Our target is insulin receptor substrate 1, an adaptor protein that carries signals onward from the insulin receptor; the stretch used here may be just one domain of it. The binder is a nanobody, a single antibody domain that reaches its target mainly through three loops, CDR1, CDR2 and CDR3. Residues are counted straight along each chain, not by an antibody numbering scheme.

Target sequence: KEVWQVILKPKGLGQTKNLIGIYRLCLTSKTISFVKLNSEAAAVVLQLMNIRRCGHSENFFFIEVGRSAVTGPGEFWMQVDDSVVAQNMHETILEAMRAMSDAFR

Starting nanobody: QVQLVESGGGLVQAEGSLRLSCLVSGDDLDLYIPGWYRQAPGKQREFVARITISGSLNYADSVRGRFTISKDNSKKTLYLQMGSLQPEDTAVYYCRLGDFESYWGQGTQVTVSS

Predicted structure:
Amino acid sequence: KEVWQVILKPKGLGQTKNLIGIYRLCLTSKTISFVKLNSEAAAVVLQLMNIRRCGHSENFFFIEVGRSAVTGPGEFWMQVDDSVVAQNMHETILEAMRAMSDAFR
Amino acid sequence: QVQLVESGGGLVQAEGSLRLSCLVSGDDLDLYIPGWYRQAPGKQREFVARITISGSLNYADSVRGRFTISKDNSKKTLYLQMGSLQPEDTAVYYCRLGDFESYWGQGTQVTVSS
Repeated sequence: KEVWQVILKPKGLGQTKNLIGIYRLCLTSKTISFVKLNSEAAAVVLQLMNIRRCGHSENFFFIEVGRSAVTGPGEFWMQVDDSVVAQNMHETILEAMRAMSDAFR
Repeated sequence: QVQLVESGGGLVQAEGSLRLSCLVSGDDLDLYIPGWYRQAPGKQREFVARITISGSLNYADSVRGRFTISKDNSKKTLYLQMGSLQPEDTAVYYCRLGDFESYWGQGTQVTVSS
């Protein structure tokens, strides 16, 4: 179980769903949750199986979700502290997605 | 449009103190990674301090223990409290908001005399 603090940007689903500002991104074996920094409840819970892809560029990270996601299809973009954090998030989330894919075989 | 205006610079004696302010207009301060940079004559702009997303404070080694960065989101203001100032701290100080494209202020001059 991993947690990162991120700034969700007004780009893609952040803009259309008004999910903007400082959030905790919480990864479990099956889900990614966005929890507003000053809130106890998740604003969005995404199933890993509904993530089409993710990636990073410098200190930004994105998650693309498909039509079955609770938000509908689109991308979340978020700023993290530096490129090392972005790369670690990418690798960790990819491993979780691969583990989810393997469990369904 | 995001605009940054620095203030609080000036001439100060060595070992003195100054407090710089950076007023942000056009957006909320907490949507960015805020920081201070400086540029001395004939040198490249260098990092001074920043506030991370988690709220941790990062400083250049040359200012650690002497400078304190802080912010007030309600006033949309970033601060730099500078203590134990030395002539080597003489520079134009810039505030920065980190984003896809960084926003910079026009700078405020700090001059430390011996």

Everything I show, structures and outcomes alike, is computed, and no experiment stands behind it.

So how does the starting design sit? In the model, CDR3 covers one side of the site. Binder F100 lies against target K9, K11, F60 and W77, binder D99 forms a salt bridge with target K9, and the backbone of G98 hydrogen-bonds to target Q79. CDR2 covers the other side: I53 packs against Q5, V6, I7, V80 and D81 and adds a backbone hydrogen bond to D81, while T52 also rests on D81. Between them is CDR1, where the backbone of L31 bonds to K9 and I33 packs on Q79. Each substitution is made on the best design so far, which I call the parent sequence.

## Trial 1: F100R

We begin in CDR3 with F100R. The phenylalanine it replaces sits on target K9, K11, F60 and W77. Assuming the binder acquires F100R, the complex with the target is predicted to be about as stable as before, so the parent sequence stays unchanged. R100 keeps only the packing on F60. Perhaps its long side chain makes up for part of the lost ring, despite a positive charge near two lysines.

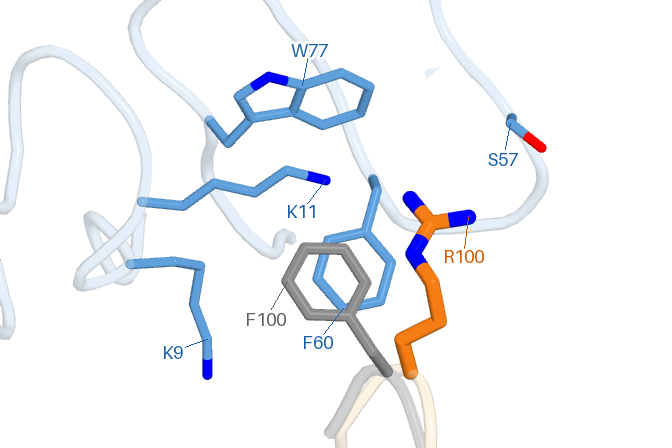
Close-up of F100R, with the old side chain in gray, the new one in orange and target residues K9, K11, S57, F60 and W77 in blue. The close-ups each come from a single predicted structure, whose polar contacts are dashed; the discussion ignores those that don't recur across predictions.

## Trial 2: I53Y

Now to CDR2 and I53Y. I53 packs on target Q5, V6, I7, V80 and D81, and its backbone bonds to D81. Predicted affinity for the target following I53Y, with the parent sequence as reference, decreases sharply, and the parent is kept. The model finds no dependable placement for this variant. Tyrosine is much bulkier than isoleucine, so crowding is a reasonable guess.

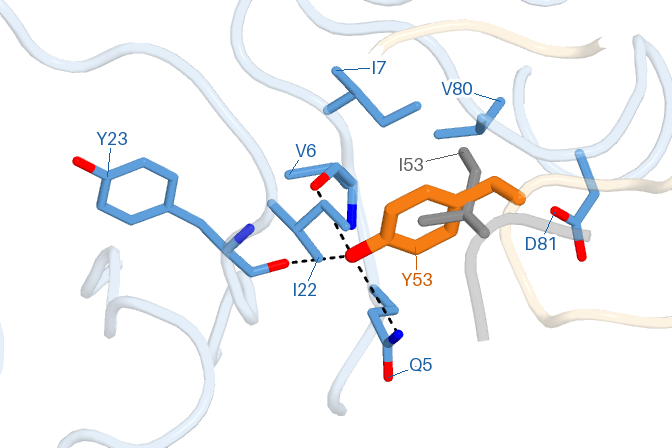
Close-up of I53Y beside target residues Q5, V6, I7, I22, Y23, V80 and D81.

## Trial 3: L31N

In CDR1 the substitution is L31N. The only listed contact of L31 is a hydrogen bond from its backbone to target K9. Tagged L31N, the binder is now predicted to bind the target more readily, and the substitution joins the parent sequence. N31 keeps the same backbone bond, and its neighbor D30 now packs on target I22. The contacts explain the gain only in part; a polar side chain may simply suit this spot better than a greasy one.

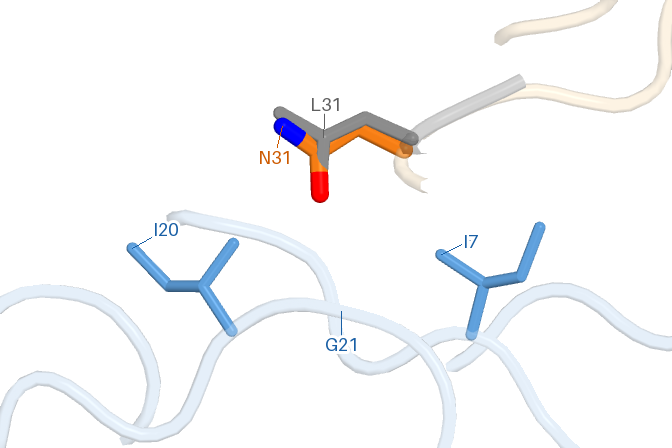
Close-up of L31N with target residues I7, I20 and G21.

## Trial 4: F100R

F100R returns, this time in a parent that carries N31. F100 still packs on target K9, K11, F60 and W77. With F100R, the predicted affinity of the binder for the target falls steeply, and F100 stays. The model no longer settles on a position for the complex. Arginine's positive charge close to K9 and K11 is a plausible problem, but the contacts don't tell us why the verdict differs from the first attempt.

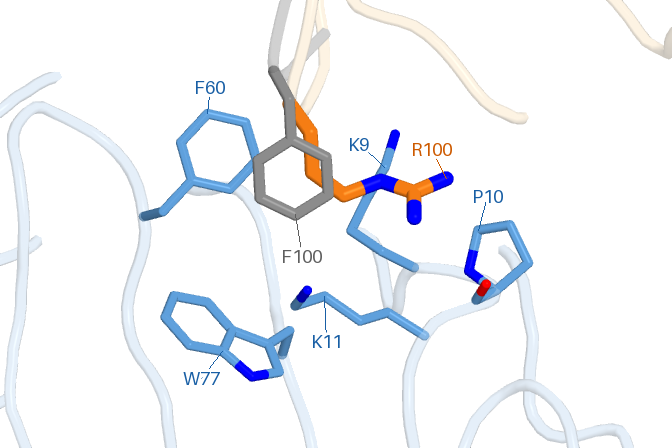
F100R laid onto the pose of the earlier design, with target residues K9, P10, K11, F60 and W77.

## Trial 5: N31D

Back in CDR1, we have N31D. N31 offers its backbone bond to target K9. Following N31D, this binder is expected to bind the target far less tightly, so N31 is retained. You might think an acid near a lysine would help, yet the model gives no trustworthy pose. One possibility is that the new negative charge sits poorly beside the binder's own D30.

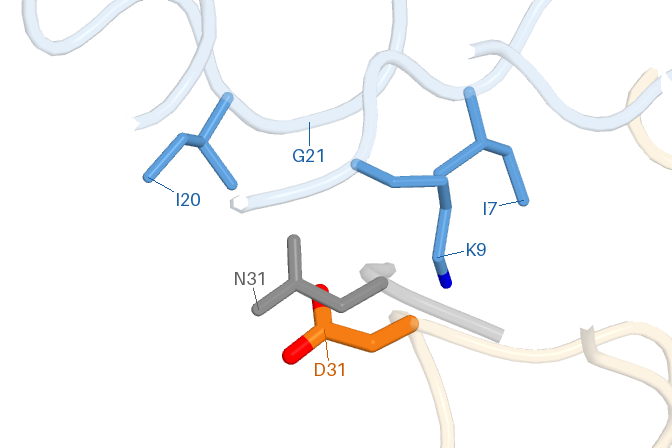
Close-up of N31D with target residues I7, K9, I20 and G21.

## Trial 6: D99N

The next substitution is D99N, in CDR3. D99 holds the salt bridge with target K9. Introduced into the binder, D99N gives a predicted affinity that is badly compromised, and the parent sequence stands. Asparagine is close to aspartate in size but has no charge, so it cannot form that salt bridge. The placement of the whole variant is uncertain too, and the missing charge is the likely cause.

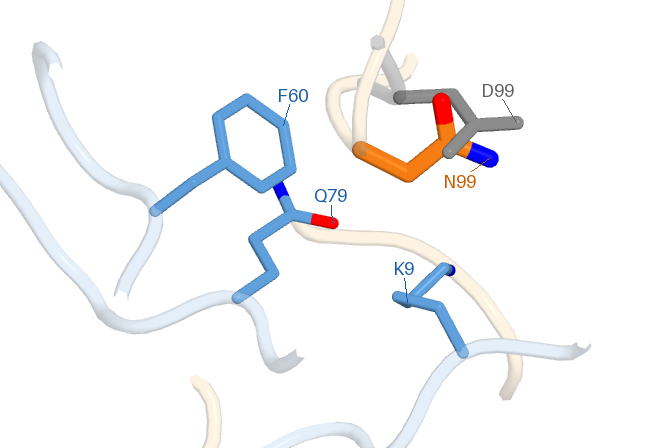
Close-up of D99N with target residues K9, F60 and Q79.

## Trial 7: N31V

Position 31 again, now with N31V. The parent's asparagine contributes a backbone bond to target K9. Assuming the binder acquires N31V, the complex with the target is predicted to be much less stable, and N31 remains. No reliable pose emerges, so there are no contacts to read. Swapping a polar side chain for a greasy one is the obvious chemical change, and may be what hurts.

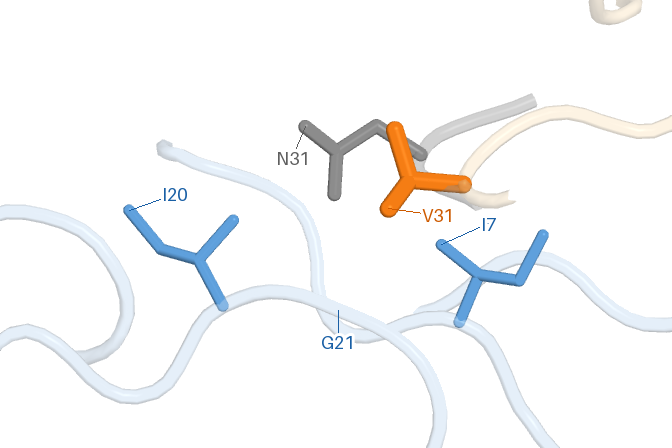
Close-up of N31V with target residues I7, I20 and G21.

## Trial 8: G98D

In CDR3 we try G98D. Glycine has no side chain, and G98 touches the target through a backbone hydrogen bond to Q79. Predicted affinity for the target following G98D, with the parent sequence as reference, increases, and D98 is carried forward. The backbone bond survives, and the new side chain adds hydrogen bonds to target N59 and Q79. Elsewhere, the side chain of binder R50 now bonds to the backbone of target D81. Those extra polar contacts probably account for the gain.

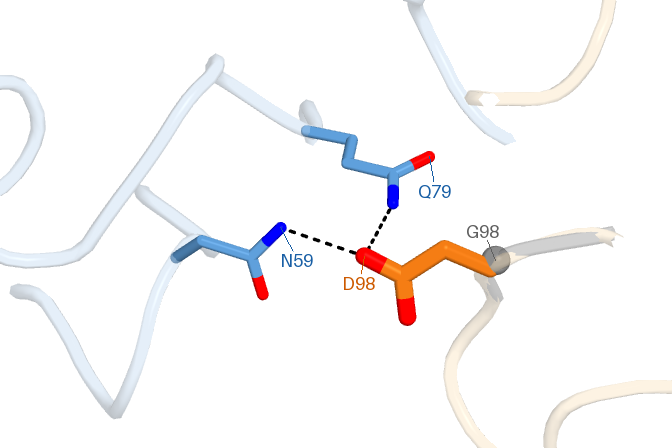
Close-up of G98D with target residues N59 and Q79.

## Trial 9: D99A

Next door is D99A, which again replaces the salt-bridge partner of target K9. Tagged D99A, the binder is now predicted to bind the target much less readily, so D99 stays in the parent. A99 just grazes F60 and Q79. The side-chain bonds of D98 to N59 and Q79 disappear, as does R50's bond to the backbone of D81. Alanine has no charge to offer K9, which likely matters most.

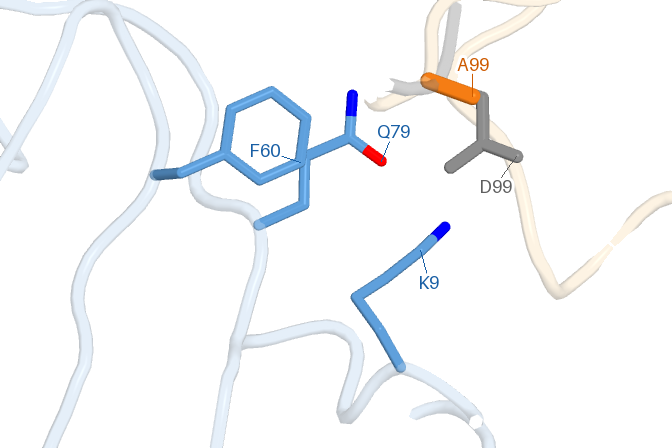
Close-up of D99A with target residues K9, F60 and Q79.

## Trial 10: F100Y

F100Y adds a single hydroxyl to the ring that packs on target K9, K11, F60 and W77. With F100Y, the predicted affinity of the binder for the target falls by a wide margin, and F100 is kept. Y100 holds on to F60 alone. S54 gains hydrogen bonds to D81 and I53 reaches Q79, but the side-chain bonds of D98 and R50 are lost. The added polarity may be unwelcome where the plain ring was packed.

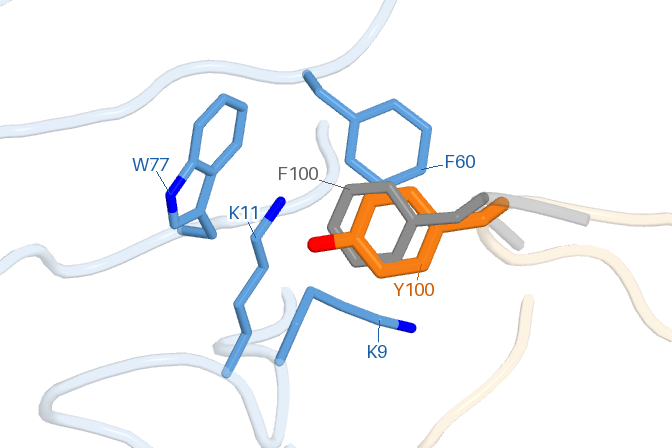
Close-up of F100Y with target residues K9, K11, F60 and W77.

## Trial 11: F100I

The same position receives F100I, so the ring over target K9, K11, F60 and W77 gives way to a branched aliphatic side chain. Following F100I, this binder is expected to bind the target far less tightly, and the parent sequence is unchanged. I100 packs on F60 only. Isoleucine is greasy but smaller and not aromatic, which probably leaves the rest of that surface uncovered.

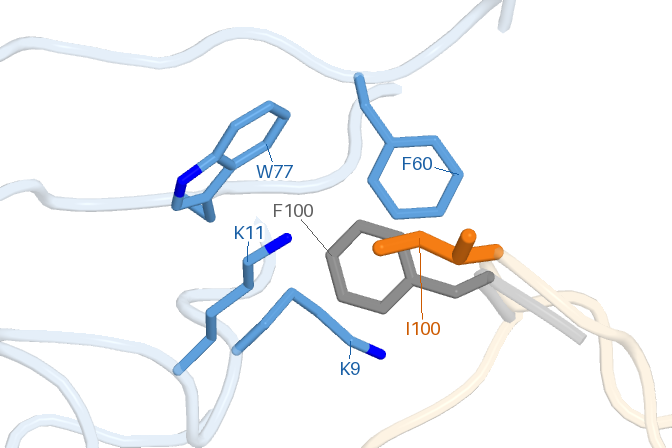
Close-up of F100I with target residues K9, K11, F60 and W77.

## Trial 12: N31I

We return to CDR1 for N31I. N31 makes the backbone bond to target K9, with D30 packed on I22 beside it. Introduced into the binder, N31I gives a predicted affinity that is compromised, clearly though not drastically, and N31 stays. I31 has only faint contact with I7, K9 and G21, and D30 loses its packing on I22. As with valine, a greasy side chain seems a poor match here.

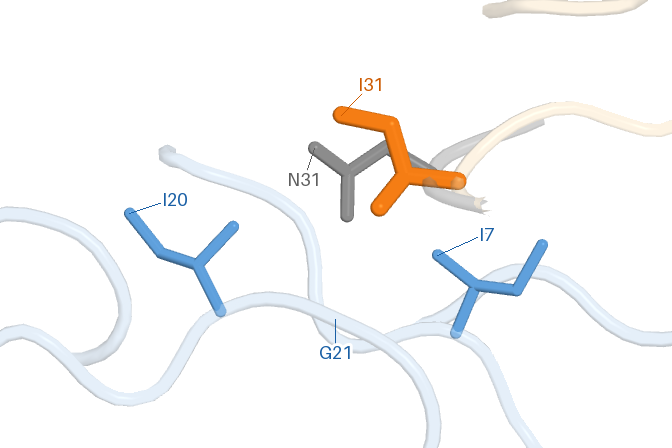
Close-up of N31I with target residues I7, I20 and G21.

## Trial 13: Y32L

One residue along is Y32L. Y32 looks like a minor player, with light contact to target I7, K9 and Q79. Assuming the binder acquires Y32L, the complex with the target is predicted to be much less stable, and Y32 is retained. L32 brushes I7 and K9, while D30 loses I22, I53 loses V6 and R50 loses its bond to D81. The aromatic ring may support the interface more than its own contacts suggest.

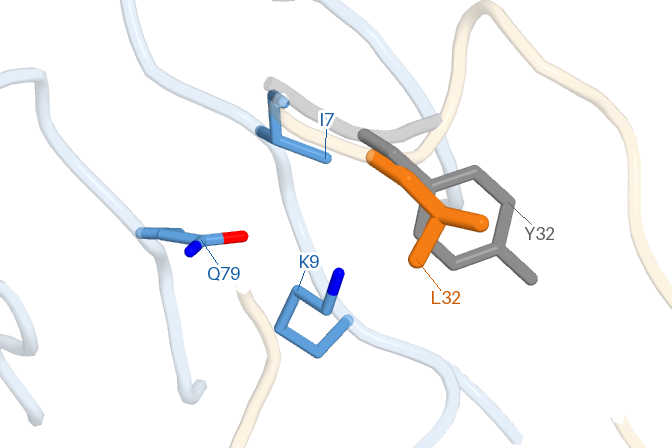
Close-up of Y32L with target residues I7, K9 and Q79.

## Trial 14: I33F

Still in CDR1, we come to I33F. I33 packs on target Q79. Predicted affinity for the target following I33F, with the parent sequence as reference, decreases heavily, and I33 holds its place. The model cannot position this complex with any certainty. Phenylalanine is larger than isoleucine, so lack of room is a fair inference, though no contacts are available to confirm it.

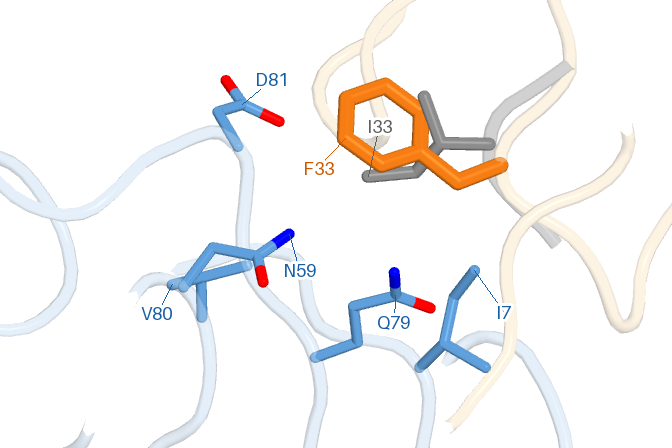
Close-up of I33F with target residues I7, N59, Q79, V80 and D81.

## Trial 15: I33M

I33M puts a longer, more flexible side chain where isoleucine packs on target Q79. Tagged I33M, the binder is now predicted to bind the target less readily, a plain loss but not an extreme one, and the parent is kept. M33 packs on D81 instead. I53 shifts from D81 to Q79, S54 gains bonds to D81, and R50 loses its own. The compact isoleucine apparently fits better.

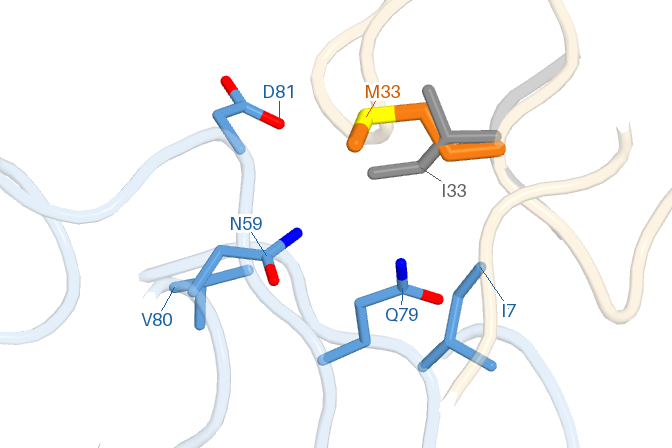
Close-up of I33M with target residues I7, N59, Q79, V80 and D81.

## Trial 16: Y32V

Y32V revisits the tyrosine that lightly touches target I7, K9 and Q79. With Y32V, the predicted affinity of the binder for the target falls a long way, and Y32 stays in the parent. V32 has slight contact with I7 alone, and D30 no longer packs on I22. Valine, like leucine, has no aromatic ring, and that shared lack is the simplest explanation.

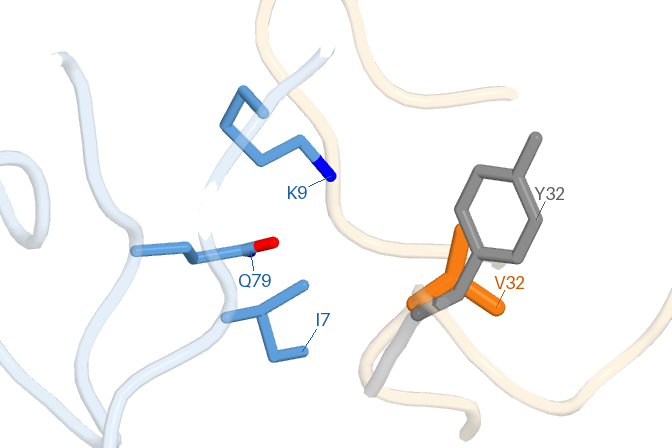
Close-up of Y32V with target residues I7, K9 and Q79.

## Trial 17: I53A

In CDR2 we make I53A. I53 packs on target Q5, V6, I7, V80 and D81 and has a backbone bond to D81. Following I53A, this binder is expected to bind the target more tightly, and A53 enters the parent sequence. A53 still packs on I7 and V80, and its backbone bonds to both Q5 and D81. T52 gains a hydrogen bond to D81, and the backbone of S54 bonds to Q5 and D81. The side-chain bonds of D98 and R50 are lost. Less bulk may let this loop sit closer.

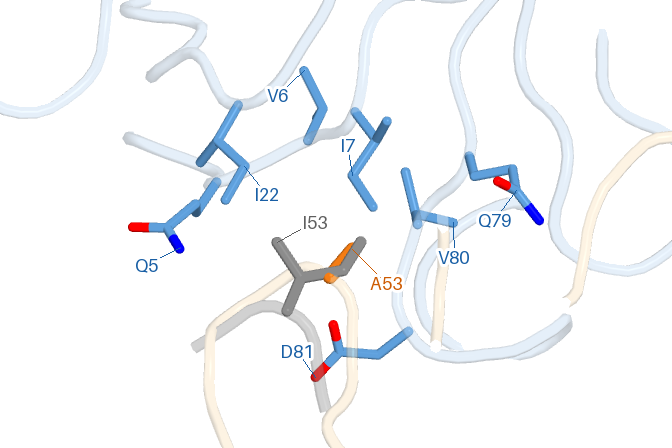
Close-up of I53A with target residues Q5, V6, I7, I22, Q79, V80 and D81.

## Trial 18: S54P

The neighboring substitution is S54P. In the current parent, the backbone of S54 bonds to target Q5 and D81, and its side chain also bonds to D81. Introduced into the binder, S54P gives a predicted affinity that is severely compromised, so S54 remains. The variant has no pose we can lean on. Proline is rigid and has no hydroxyl, so it is a poor stand-in for a serine this busy with hydrogen bonds.

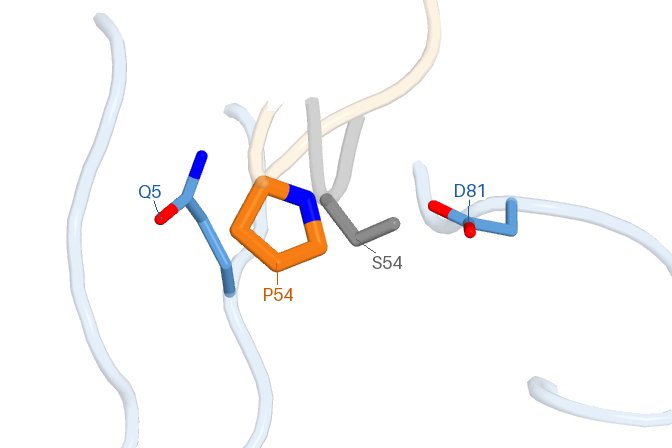
S54P laid onto the pose of the earlier design, with target residues Q5 and D81.

## Trial 19: S54Y

S54Y replaces the same serine, with its backbone bonds to target Q5 and D81 and its side-chain bond to D81. Assuming the binder acquires S54Y, the complex with the target is predicted to be much less stable, and the parent sequence is kept. Again the model commits to no clear arrangement. Tyrosine does have a hydroxyl, so its size is the likelier difficulty.

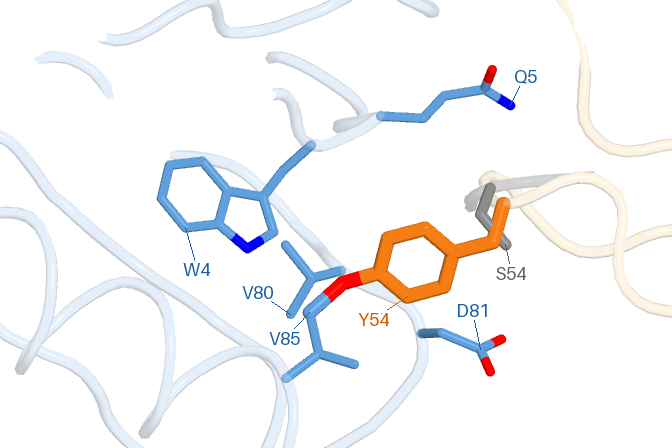
Close-up of S54Y with target residues W4, Q5, V80, D81 and V85.

## What this target wants

The best design overall is the parent sequence we now hold, the starting nanobody with L31N + G98D + I53A. It is predicted to bind far better than the start.

Best design: QVQLVESGGGLVQAEGSLRLSCLVSGDDLDNYIPGWYRQAPGKQREFVARITASGSLNYADSVRGRFTISKDNSKKTLYLQMGSLQPEDTAVYYCRLDDFESYWGQGTQVTVSS

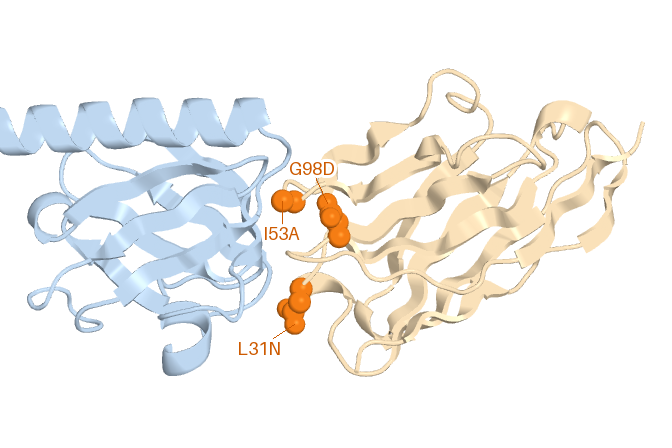
The whole complex of the best design, with the target in pale blue, the binder in pale orange and the side chains that differ from the start as orange spheres.

What do the predictions favor? In CDR3, a negative charge at 99 to pair with target K9: neither asparagine nor alanine replaces it. Beside it, they favor a plain aromatic ring at 100, over K9, K11, F60 and W77. Tyrosine and isoleucine both do badly there, and arginine holds level only in the starting design. Aspartate at 98 helps when it arrives, but its side-chain bonds are gone once A53 is in place, so its lasting contribution is unclear.

In CDR2, the strand edge around target Q5 and the nearby D81 favor small residues that leave the backbone free to bond. Alanine at 53 does better than isoleucine, and tyrosine much worse. Serine at 54 should stay, with proline and tyrosine both avoided.

In CDR1, position 31 favors asparagine over leucine, valine, isoleucine and aspartate, so neutral and polar looks best, though the contacts only partly say why. Keep the tyrosine at 32, despite its light touch, and the compact isoleucine at 33. In short, the predictions favor one well-placed acid, one clean aromatic ring and a slim, hydrogen-bonding CDR2, and they warn against bulk in that loop and extra positive charge near the lysines.